Reading an antibody interface on an archaeal UPF0033 protein

The target is a UPF0033 domain-containing protein from unclassified Euryarchaeota: MSKVRRVDVLGFYCPVPVHEARRALNEMKEGEILEVISDDPETLHDIPALVARLNITLESVTENAGEFTFRLKNSEGKK

The starting binder is an antibody Fv: VH: QVQLQQSGAELVRAGSSVKMSCKASGYDFTSRAMNWVKQRPGQGLEWIGYIDPGDGSASYNEKFKGKTTLTVDRSSSTAYMQLRSLTSEDAAVYFCAREEYDDDDDYLNGLASWGQGTTLTVSS VL: DIQMTQTTSSLSASLGDRVTISCRASQDIVNALNWYQQKPDGTVKLLIYYADNLQSGVPSRFSGSGSGTDYSLTISNLEHEDIATYFCQQRLIVPWTFGGGTKLEIK

Computed backbone of the complex, before any changes:
Amino acid sequence: MSKVRRVDVLGFYCPVPVHEARRALNEMKEGEILEVISDDPETLHDIPALVARLNITLESVTENAGEFTFRLKNSEGKK
Amino acid sequence: QVQLQQSGAELVRAGSSVKMSCKASGYDFTSRAMNWVKQRPGQGLEWIGYIDPGDGSASYNEKFKGKTTLTVDRSSSTAYMQLRSLTSEDAAVYFCAREEYDDDDDYLNGLASWGQGTTLTVSS
Amino acid sequence: DIQMTQTTSSLSASLGDRVTISCRASQDIVNALNWYQQKPDGTVKLLIYYADNLQSGVPSRFSGSGSGTDYSLTISNLEHEDIATYFCQQRLIVPWTFGGGTKLEIK
Repeated sequence: MSKVRRVDVLGFYCPVPVHEARRALNEMKEGEILEVISDDPETLHDIPALVARLNITLESVTENAGEFTFRLKNSEGKK
Repeated sequence: QVQLQQSGAELVRAGSSVKMSCKASGYDFTSRAMNWVKQRPGQGLEWIGYIDPGDGSASYNEKFKGKTTLTVDRSSSTAYMQLRSLTSEDAAVYFCAREEYDDDDDYLNGLASWGQGTTLTVSS
Repeated sequence: DIQMTQTTSSLSASLGDRVTISCRASQDIVNALNWYQQKPDGTVKLLIYYADNLQSGVPSRFSGSGSGTDYSLTISNLEHEDIATYFCQQRLIVPWTFGGGTKLEIK
């Protein structure tokens, strides 16, 4: 099974989802998958913007019933 | 400095497989993912995927998942790409390329190092 | 997938000219946009990363600009060595897609 860590920020609005995602990203291990689950539409911009310059792979953004799931992977080797 | 030396041109029959290599030097091979890019004649560039040499895990463009396998040999600092079930659509130049980033802030600098390319020709 | 469009496939210009090459994304890519140069011999080189950052060793006559869905590469004071094909690439979400390229020729 893949190592998937879920960060549930349903019911929260800016800036809480981005802050919680950033905290979780700081804790990511090599090869770990992080799923951020949000119902704040601003996260459709904010989560991609958060990781756009980082050594993180945004694999998918999916929507189900107003809930957005951002799949993030730490995909680079160690420095 | 960083050098990516790719294996030589290949002429391979349709239906068979080919495995090409990308030997890295000038950096810690396990510290950066290795990307692969396809370029068909008269067409643009297509990202195939990358492999993390630290743990051997790969991420693929969905288009290439059934076609390609990415592997590494850490002891020789070499990345490999295997293409299976070759067709004329696979005839292309294939590049390996490595992302770079600023150690101070971990920001990505794009695919800063490229191999010279490996030309694949597919015969019927 | 995010589509990257370079509507100009070929461009002719004179030495010393300023040229601008355009790239449009099918959705907002939040400046996660790189520019590459491919010389006629096939060698590929990074020019610009994250929309407007100049890669080390690249002449300052190259610059990038843009935001959202619209991006541009500008080459000032065009030189013979700038004969090449130029590709944009989005690096926001997998698959990381390239534009179709713009071939620059000197007339």

The site runs from a target helix bearing H45, P48, A49 and A52, through the loop R53 to I56, into the strand T57 to V61. Beside it lie target E30, K73 and the tail from S75 to K79. Residues are numbered sequentially along each chain, without an antibody numbering scheme.

All structures and binding outcomes here are computed, not measured. Each mutant is built on and compared with the incumbent, the best design so far, and its changes carry forward only if it takes over.

Heavy Y107, in CDR-H3, rests against target R53 and L54. If we introduce heavy Y107G, should we expect the binder to improve?

No, expect a steep decline. The model cannot place this mutant with confidence. Glycine removes the ring and loosens the backbone, probably costing both contact area and loop shape.

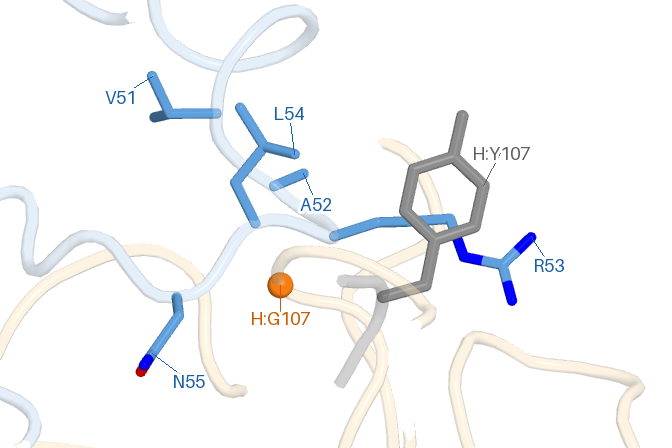
Heavy Y107G is laid onto the earlier pose near target R53 and L54, with the old side chain gray, the new orange and target residues blue. In every panel, a dashed line is a polar contact in that particular model; the text goes by what most predictions agree on, which may be fewer bonds.

Heavy L108, next along the loop, lies against target R53, L54 and N55 and shares a backbone hydrogen bond with R53. If heavy L108Y is made, would you call the result a stronger or weaker binder?

Stronger, by prediction, and it becomes the incumbent. Tyrosine keeps the backbone bond and adds hydrogen bonding to target R53, while heavy S57 and S59 now bond to target K73 and E59. The larger residue may seat the whole heavy chain better.

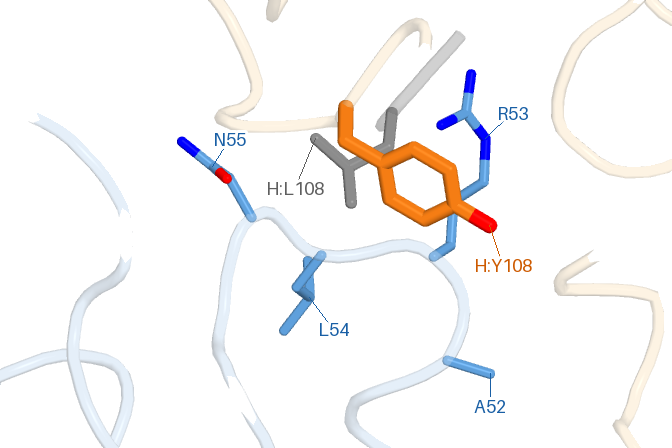
Heavy L108Y is shown with target A52 through N55.

Heavy D52, in CDR-H2, touches target E76 and sits near the like charge of target E30. Compared with the incumbent, does the heavy D52K version have improved binding?

No, predicted binding is on a par. Lysine bonds to the target N74 backbone and meets S75 and E76, but heavy S57 loses target K73. Gain and loss may cancel.

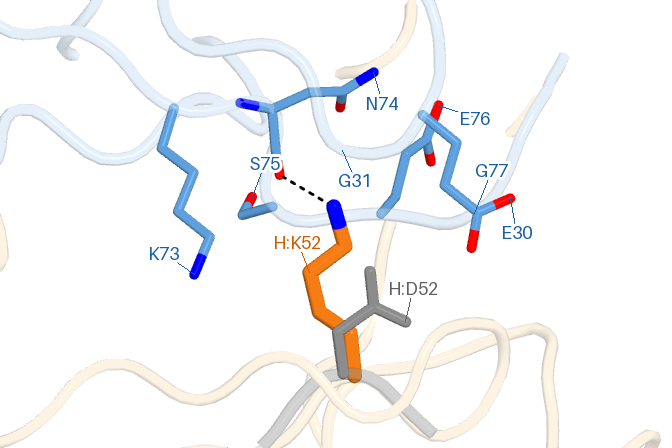
Heavy D52K is shown with target E30, N74, S75 and E76.

Light V94, in CDR-L3, pairs its backbone with target L58 and touches E59, while heavy D52 remains near target E30 and E76. Should we expect heavy D52T/light V94Y to improve the binder?

No, expect a large decline, with no reliable pose. Tyrosine may crowd the backbone pairing, though neither change is tested alone.

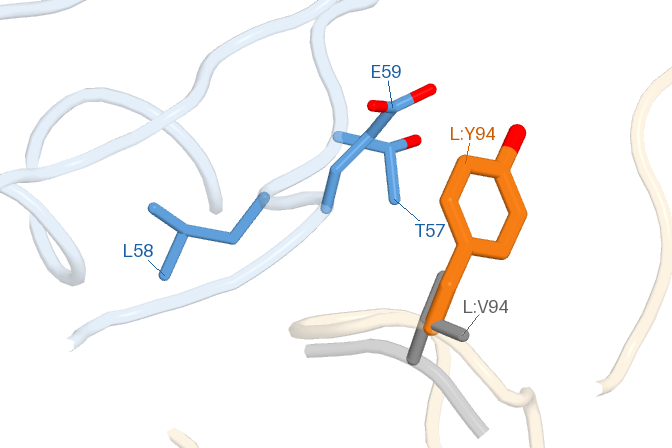
Light V94Y is shown with target T57, L58 and E59.

Light I93 lies against target L58 and S60, heavy D105 grazes target L54, and heavy D52 borders target E30 and E76. Would you call heavy D52G/heavy D105T/light I93R stronger or weaker?

Much weaker, the model says, and its placement is uncertain. Arginine may suit the leucine contact poorly, but any of these changes could be responsible.

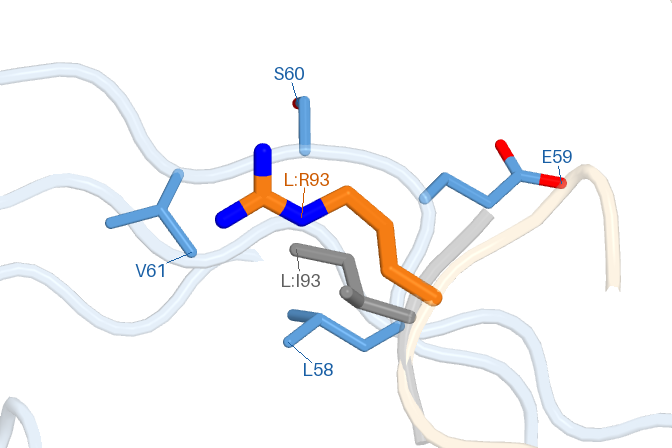
Light I93R is shown with target L58 through V61.

Heavy S59, in CDR-H2, hydrogen-bonds to target E59. Against the incumbent, does heavy S59N bind better?

No, predicted binding declines. Asparagine keeps that bond, yet light R91 loses its bond to target S75 and light W96 leaves target T57. The longer side chain may nudge neighbouring contacts apart.

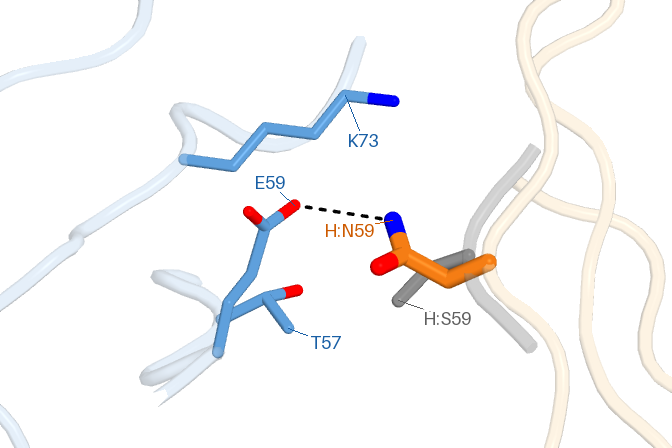
Heavy S59N is shown with target T57, E59 and K73.

Heavy Y101, in CDR-H3, touches target N55 and E76, and heavy Y107 covers target R53 and L54. If we introduce heavy Y101I/Y107R, should we expect improvement?

No, expect a decline. Isoleucine keeps target N55 but not E76, while arginine gives up target L54 and brings positive charge beside R53. Repulsion and lost ring contacts could both contribute.

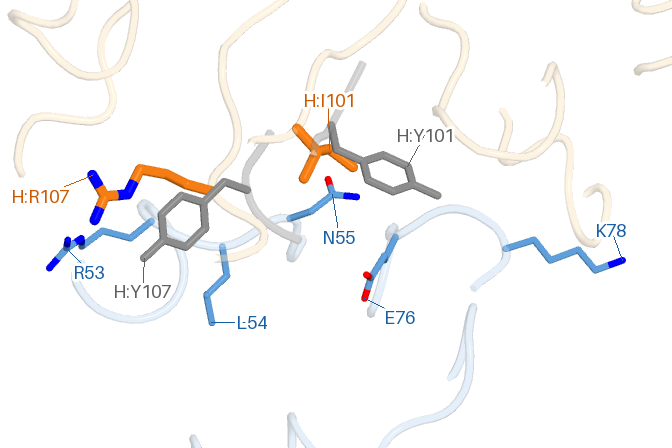
Heavy Y101I/Y107R is shown with target R53, L54, N55 and E76.

Heavy Y50 bonds to target T57 and touches S75; light R91 bonds to target N55, S75 and the I56 backbone; light V94 pairs with target L58. Would heavy Y50Q/light R91L/light V94H be stronger or weaker?

Far weaker in the prediction, which finds no convincing arrangement. Leucine cannot reproduce arginine's side-chain hydrogen bonds, but the blame cannot be divided among these changes.

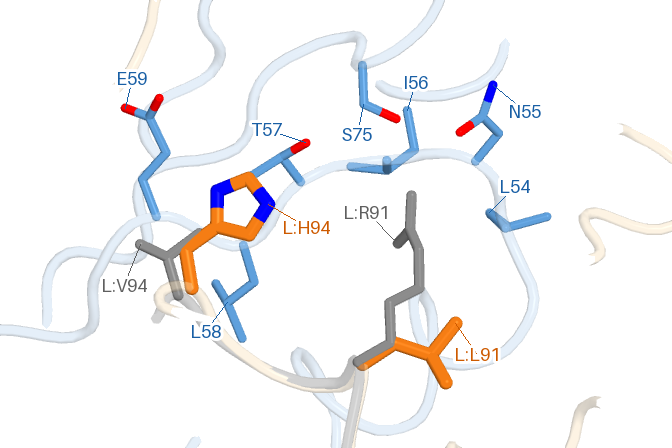
Light R91L/V94H is laid onto the earlier pose near target N55 through E59 and S75.

Heavy D105 skims target L54, and light V94 meets target L58 and E59. Compared with the incumbent, does heavy D105E/light V94I have improved binding?

Yes, predicted binding improves, and both changes carry forward. Each new residue keeps essentially its old contacts. Elsewhere, heavy S59 bonds to target K73, heavy N109 to target R53, and light R91 to the target L54 backbone, though it releases S75. A subtle reseating is plausible, but the contacts do not show which change drives it.

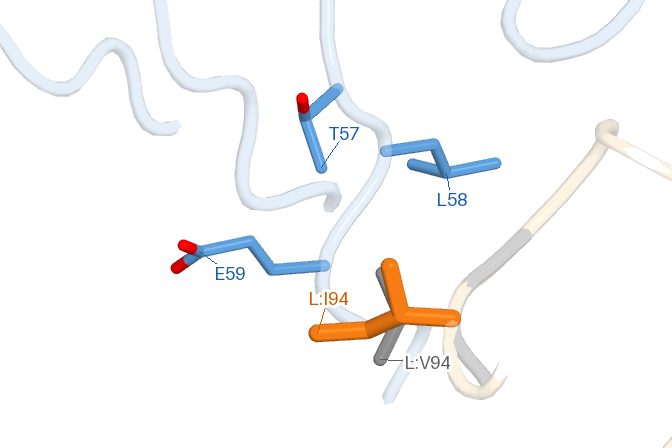
Light V94I is shown with target T57, L58 and E59.

Heavy S57, in CDR-H2, hydrogen-bonds to target K73, and heavy Y107 leans on target R53 and L54. Should we expect heavy S57D/Y107G to improve the binder?

No, expect a sharp decline. Aspartate forms a salt bridge with target K73, but glycine hardly reaches R53, and the flanking heavy D106 and Y108 lose backbone bonds to the target loop. Given its earlier showing alone, Y107G is the likely cause.

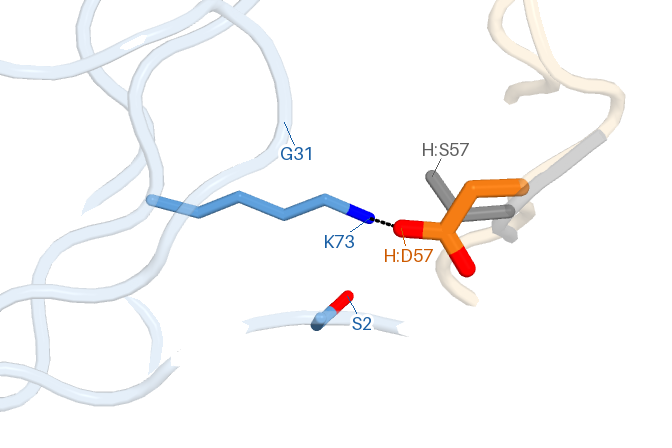
Heavy S57D is shown with target G31 and K73.

Heavy Y108 bonds through its backbone to target R53, and light R91 bonds to the target backbone at L54 and I56. Would you call heavy Y108K/light R91I stronger or weaker?

Much weaker, as modelled. Lysine reaches the target I56 backbone, but isoleucine makes no lasting contact, and both heavy 108 and N109 lose their bonds to target R53. The grip on this loop seems to unravel.

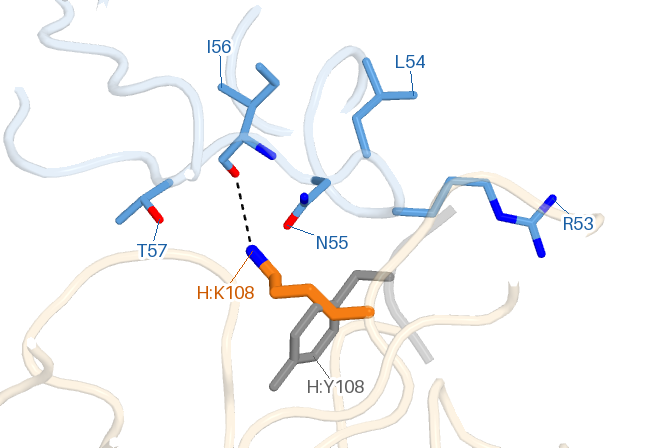
Heavy Y108K is shown with target R53 through T57.

Light Y50, in CDR-L2, covers target A52 and R53, while light R91 holds the target loop's backbone. Against the incumbent, does light Y50S/R91G bind better?

No, predicted binding falls steeply, and no trustworthy pose emerges. Shrinking both side chains probably leaves the helix end and loop unsupported, though their separate costs are unknown.

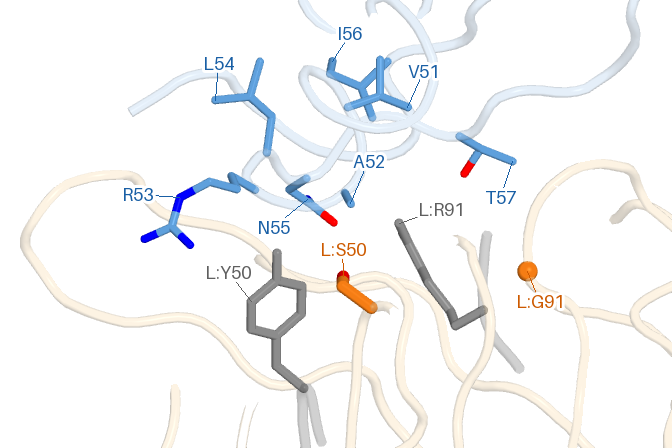
Light Y50S/R91G is shown with target A52 through I56.

Heavy Y50, in CDR-H2, bonds to target T57 and touches S75; light I94 pairs with target L58 and touches E59. If we introduce heavy Y50T/light I94R, should we expect improvement?

No, expect a large decline. Arginine makes salt bridges with target E59 and E76 but loses the backbone pairing. Threonine only brushes target E76, and heavy S57 and S59 lose their bonds to the target. The new charge pairs apparently cannot replace that close fit.

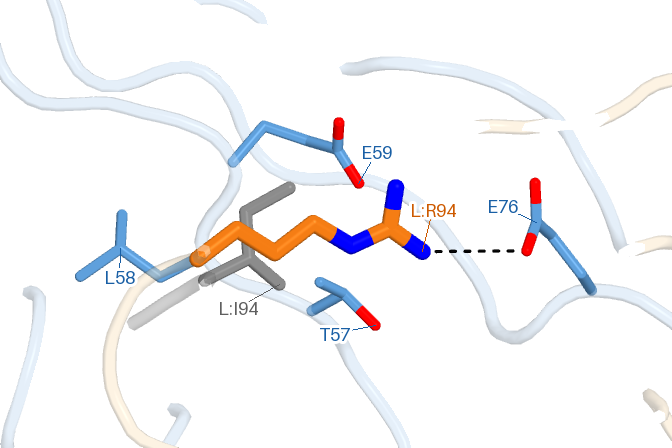
Light I94R is shown with target T57, L58, E59 and E76.

Heavy G54, in CDR-H2, just reaches target E30, heavy S57 bonds to target K73, and heavy Y107 meets target R53 and L54. Would heavy G54H/S57D/Y107G be stronger or weaker?

Far weaker, by prediction. Histidine bonds to target E30 and aspartate pairs with K73, but glycine loses steady contact, and neighbouring backbone bonds to target R53 and N55 vanish. The missing tyrosine probably masks whatever the other changes offer.

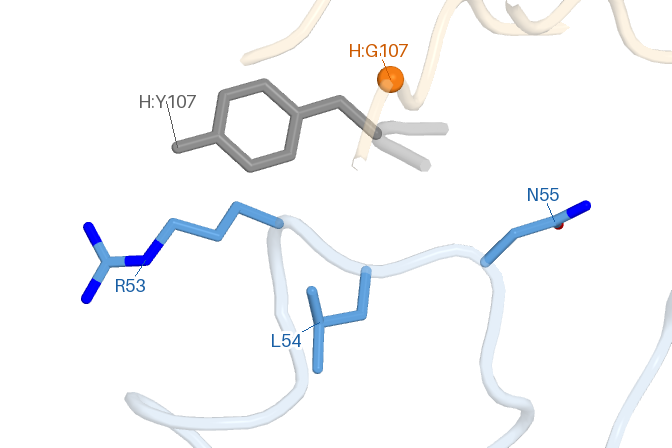
Heavy Y107G is shown with target R53, L54 and N55.

Heavy E105 grazes target L54, heavy D106 pairs its backbone with target N55, and light V30, in CDR-L1, touches target A49 and A52. Does heavy E105R/heavy D106T/light V30Y bind better than the incumbent?

Yes, predicted binding improves, making this the new incumbent. Arginine bonds to the target G77 backbone and lies along K79, and threonine preserves the backbone pairing. Tyrosine spreads over target H45, P48 and A49 and hydrogen-bonds to H45. A ring with a polar tip seems suited to that helix face, although the changes share the credit.

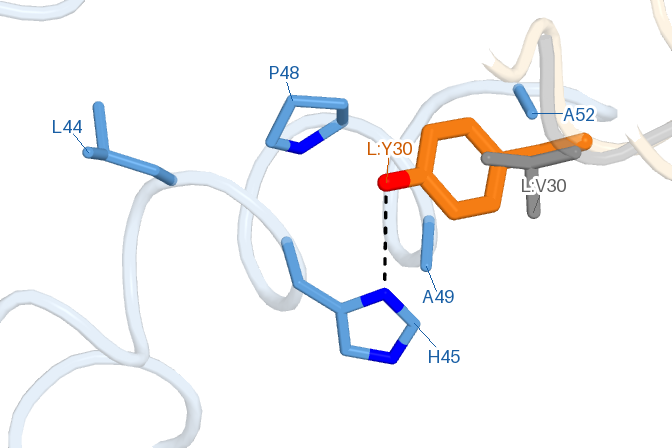
Light V30Y is shown with target H45, P48, A49 and A52.

Light Y30 now bonds to target H45 and covers P48 and A49. If we introduce light Y30R, should we expect the binder to improve?

No, expect a severe decline, with the binder's position left in doubt. This largely nonpolar patch accommodates valine and tyrosine, so a flexible, charged side chain is probably a poor match.

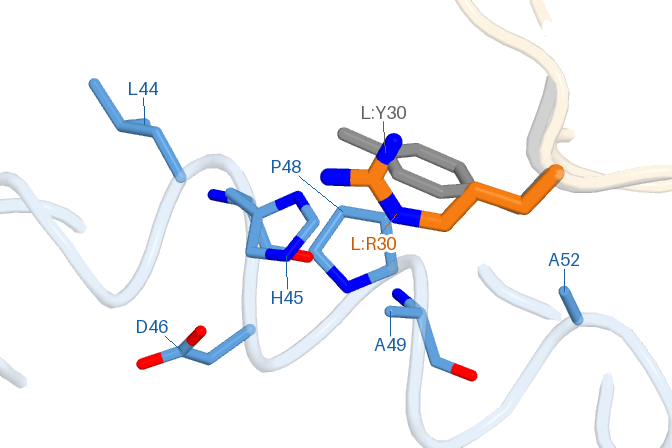
Light Y30R is laid onto the earlier pose near target H45, P48 and A49.

Heavy S31, in CDR-H1, has no persistent target contact, and heavy R105 reaches target G77 and K79. Would you call heavy S31E/R105Q stronger or weaker?

Neither; the prediction is comparable to before. Glutamate brushes target E76 and K78, while residue 105 trades the tail for a bond from its own backbone to target N55. Arginine's contacts with the tail therefore look dispensable.

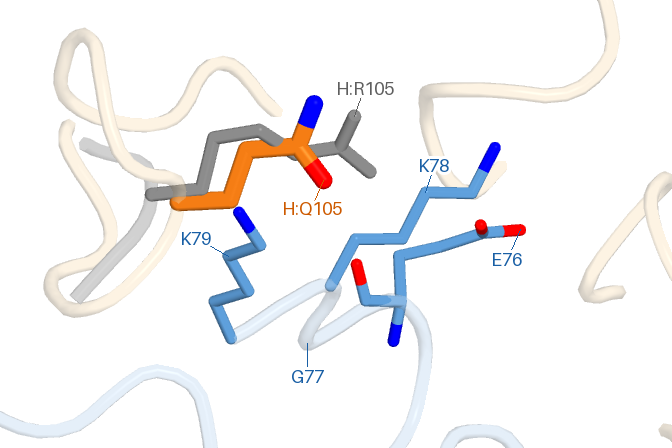
Heavy R105Q is shown with target E76 through K79.

Heavy Y108 now lies against target A52, R53 and L54, bonding to the A52 backbone and to R53. Compared with the incumbent, does heavy Y108K have improved binding?

No, predicted binding declines. Lysine turns toward target N55, T57 and S75, while heavy Y107 loses target L54 and heavy N109 loses target R53. Its new hydrogen bonds apparently fail to replace the ring's support. The steeper fall when light R91I accompanies it hints that R91 matters too, though the backgrounds differ.

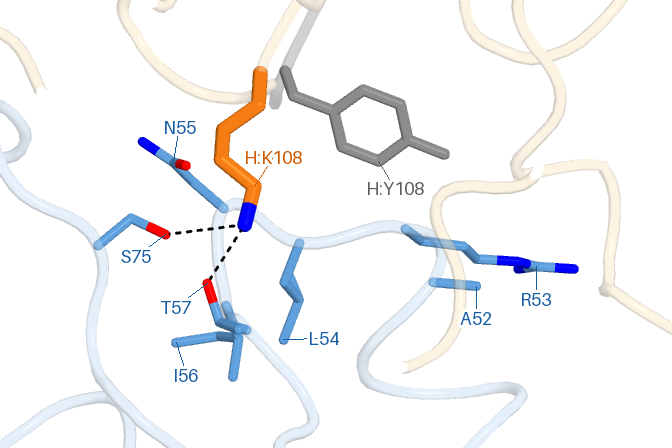
Heavy Y108K is shown with target A52 through T57 and S75.

The best design overall carries heavy D105R/D106T/L108Y and light V30Y/V94I. It is predicted to bind far better than the start, with a confidently modelled interface: VH: QVQLQQSGAELVRAGSSVKMSCKASGYDFTSRAMNWVKQRPGQGLEWIGYIDPGDGSASYNEKFKGKTTLTVDRSSSTAYMQLRSLTSEDAAVYFCAREEYDDDRTYYNGLASWGQGTTLTVSS VL: DIQMTQTTSSLSASLGDRVTISCRASQDIYNALNWYQQKPDGTVKLLIYYADNLQSGVPSRFSGSGSGTDYSLTISNLEHEDIATYFCQQRLIIPWTFGGGTKLEIK

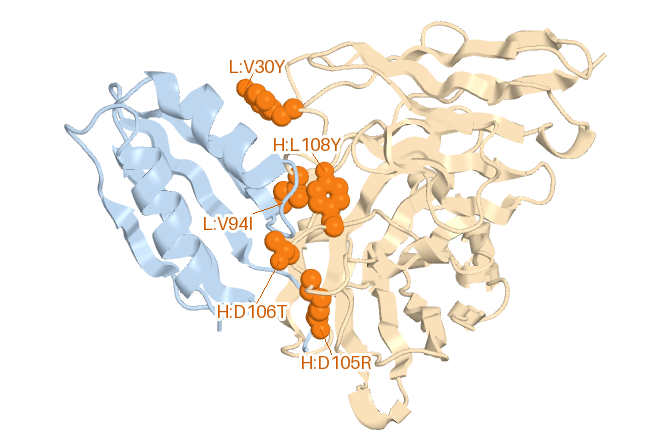
The final complex has the target in pale blue, the binder in pale orange and side chains that differ from the start as orange spheres.

The predictions favor a binder that grips the target from A52 to I56 with aromatic rings and backbone hydrogen bonds. Tyrosines at heavy 107 and 108 have the clearest support. On the helix, they favor tyrosine at light 30 against target H45, P48 and A49. Along the strand, they favor a small serine at heavy 59 and a branched aliphatic residue at light 94 that preserves backbone pairing with target L58. Light R91, heavy Y50 and light Y50 also look worth keeping, though they are only ever replaced alongside other changes.

Heavy 52 and 105 appear more tolerant. The modelled outcomes argue against glycine at heavy 107, positive charge at heavy 108 or light 30, and new salt bridges that come at the expense of existing packing and backbone bonds.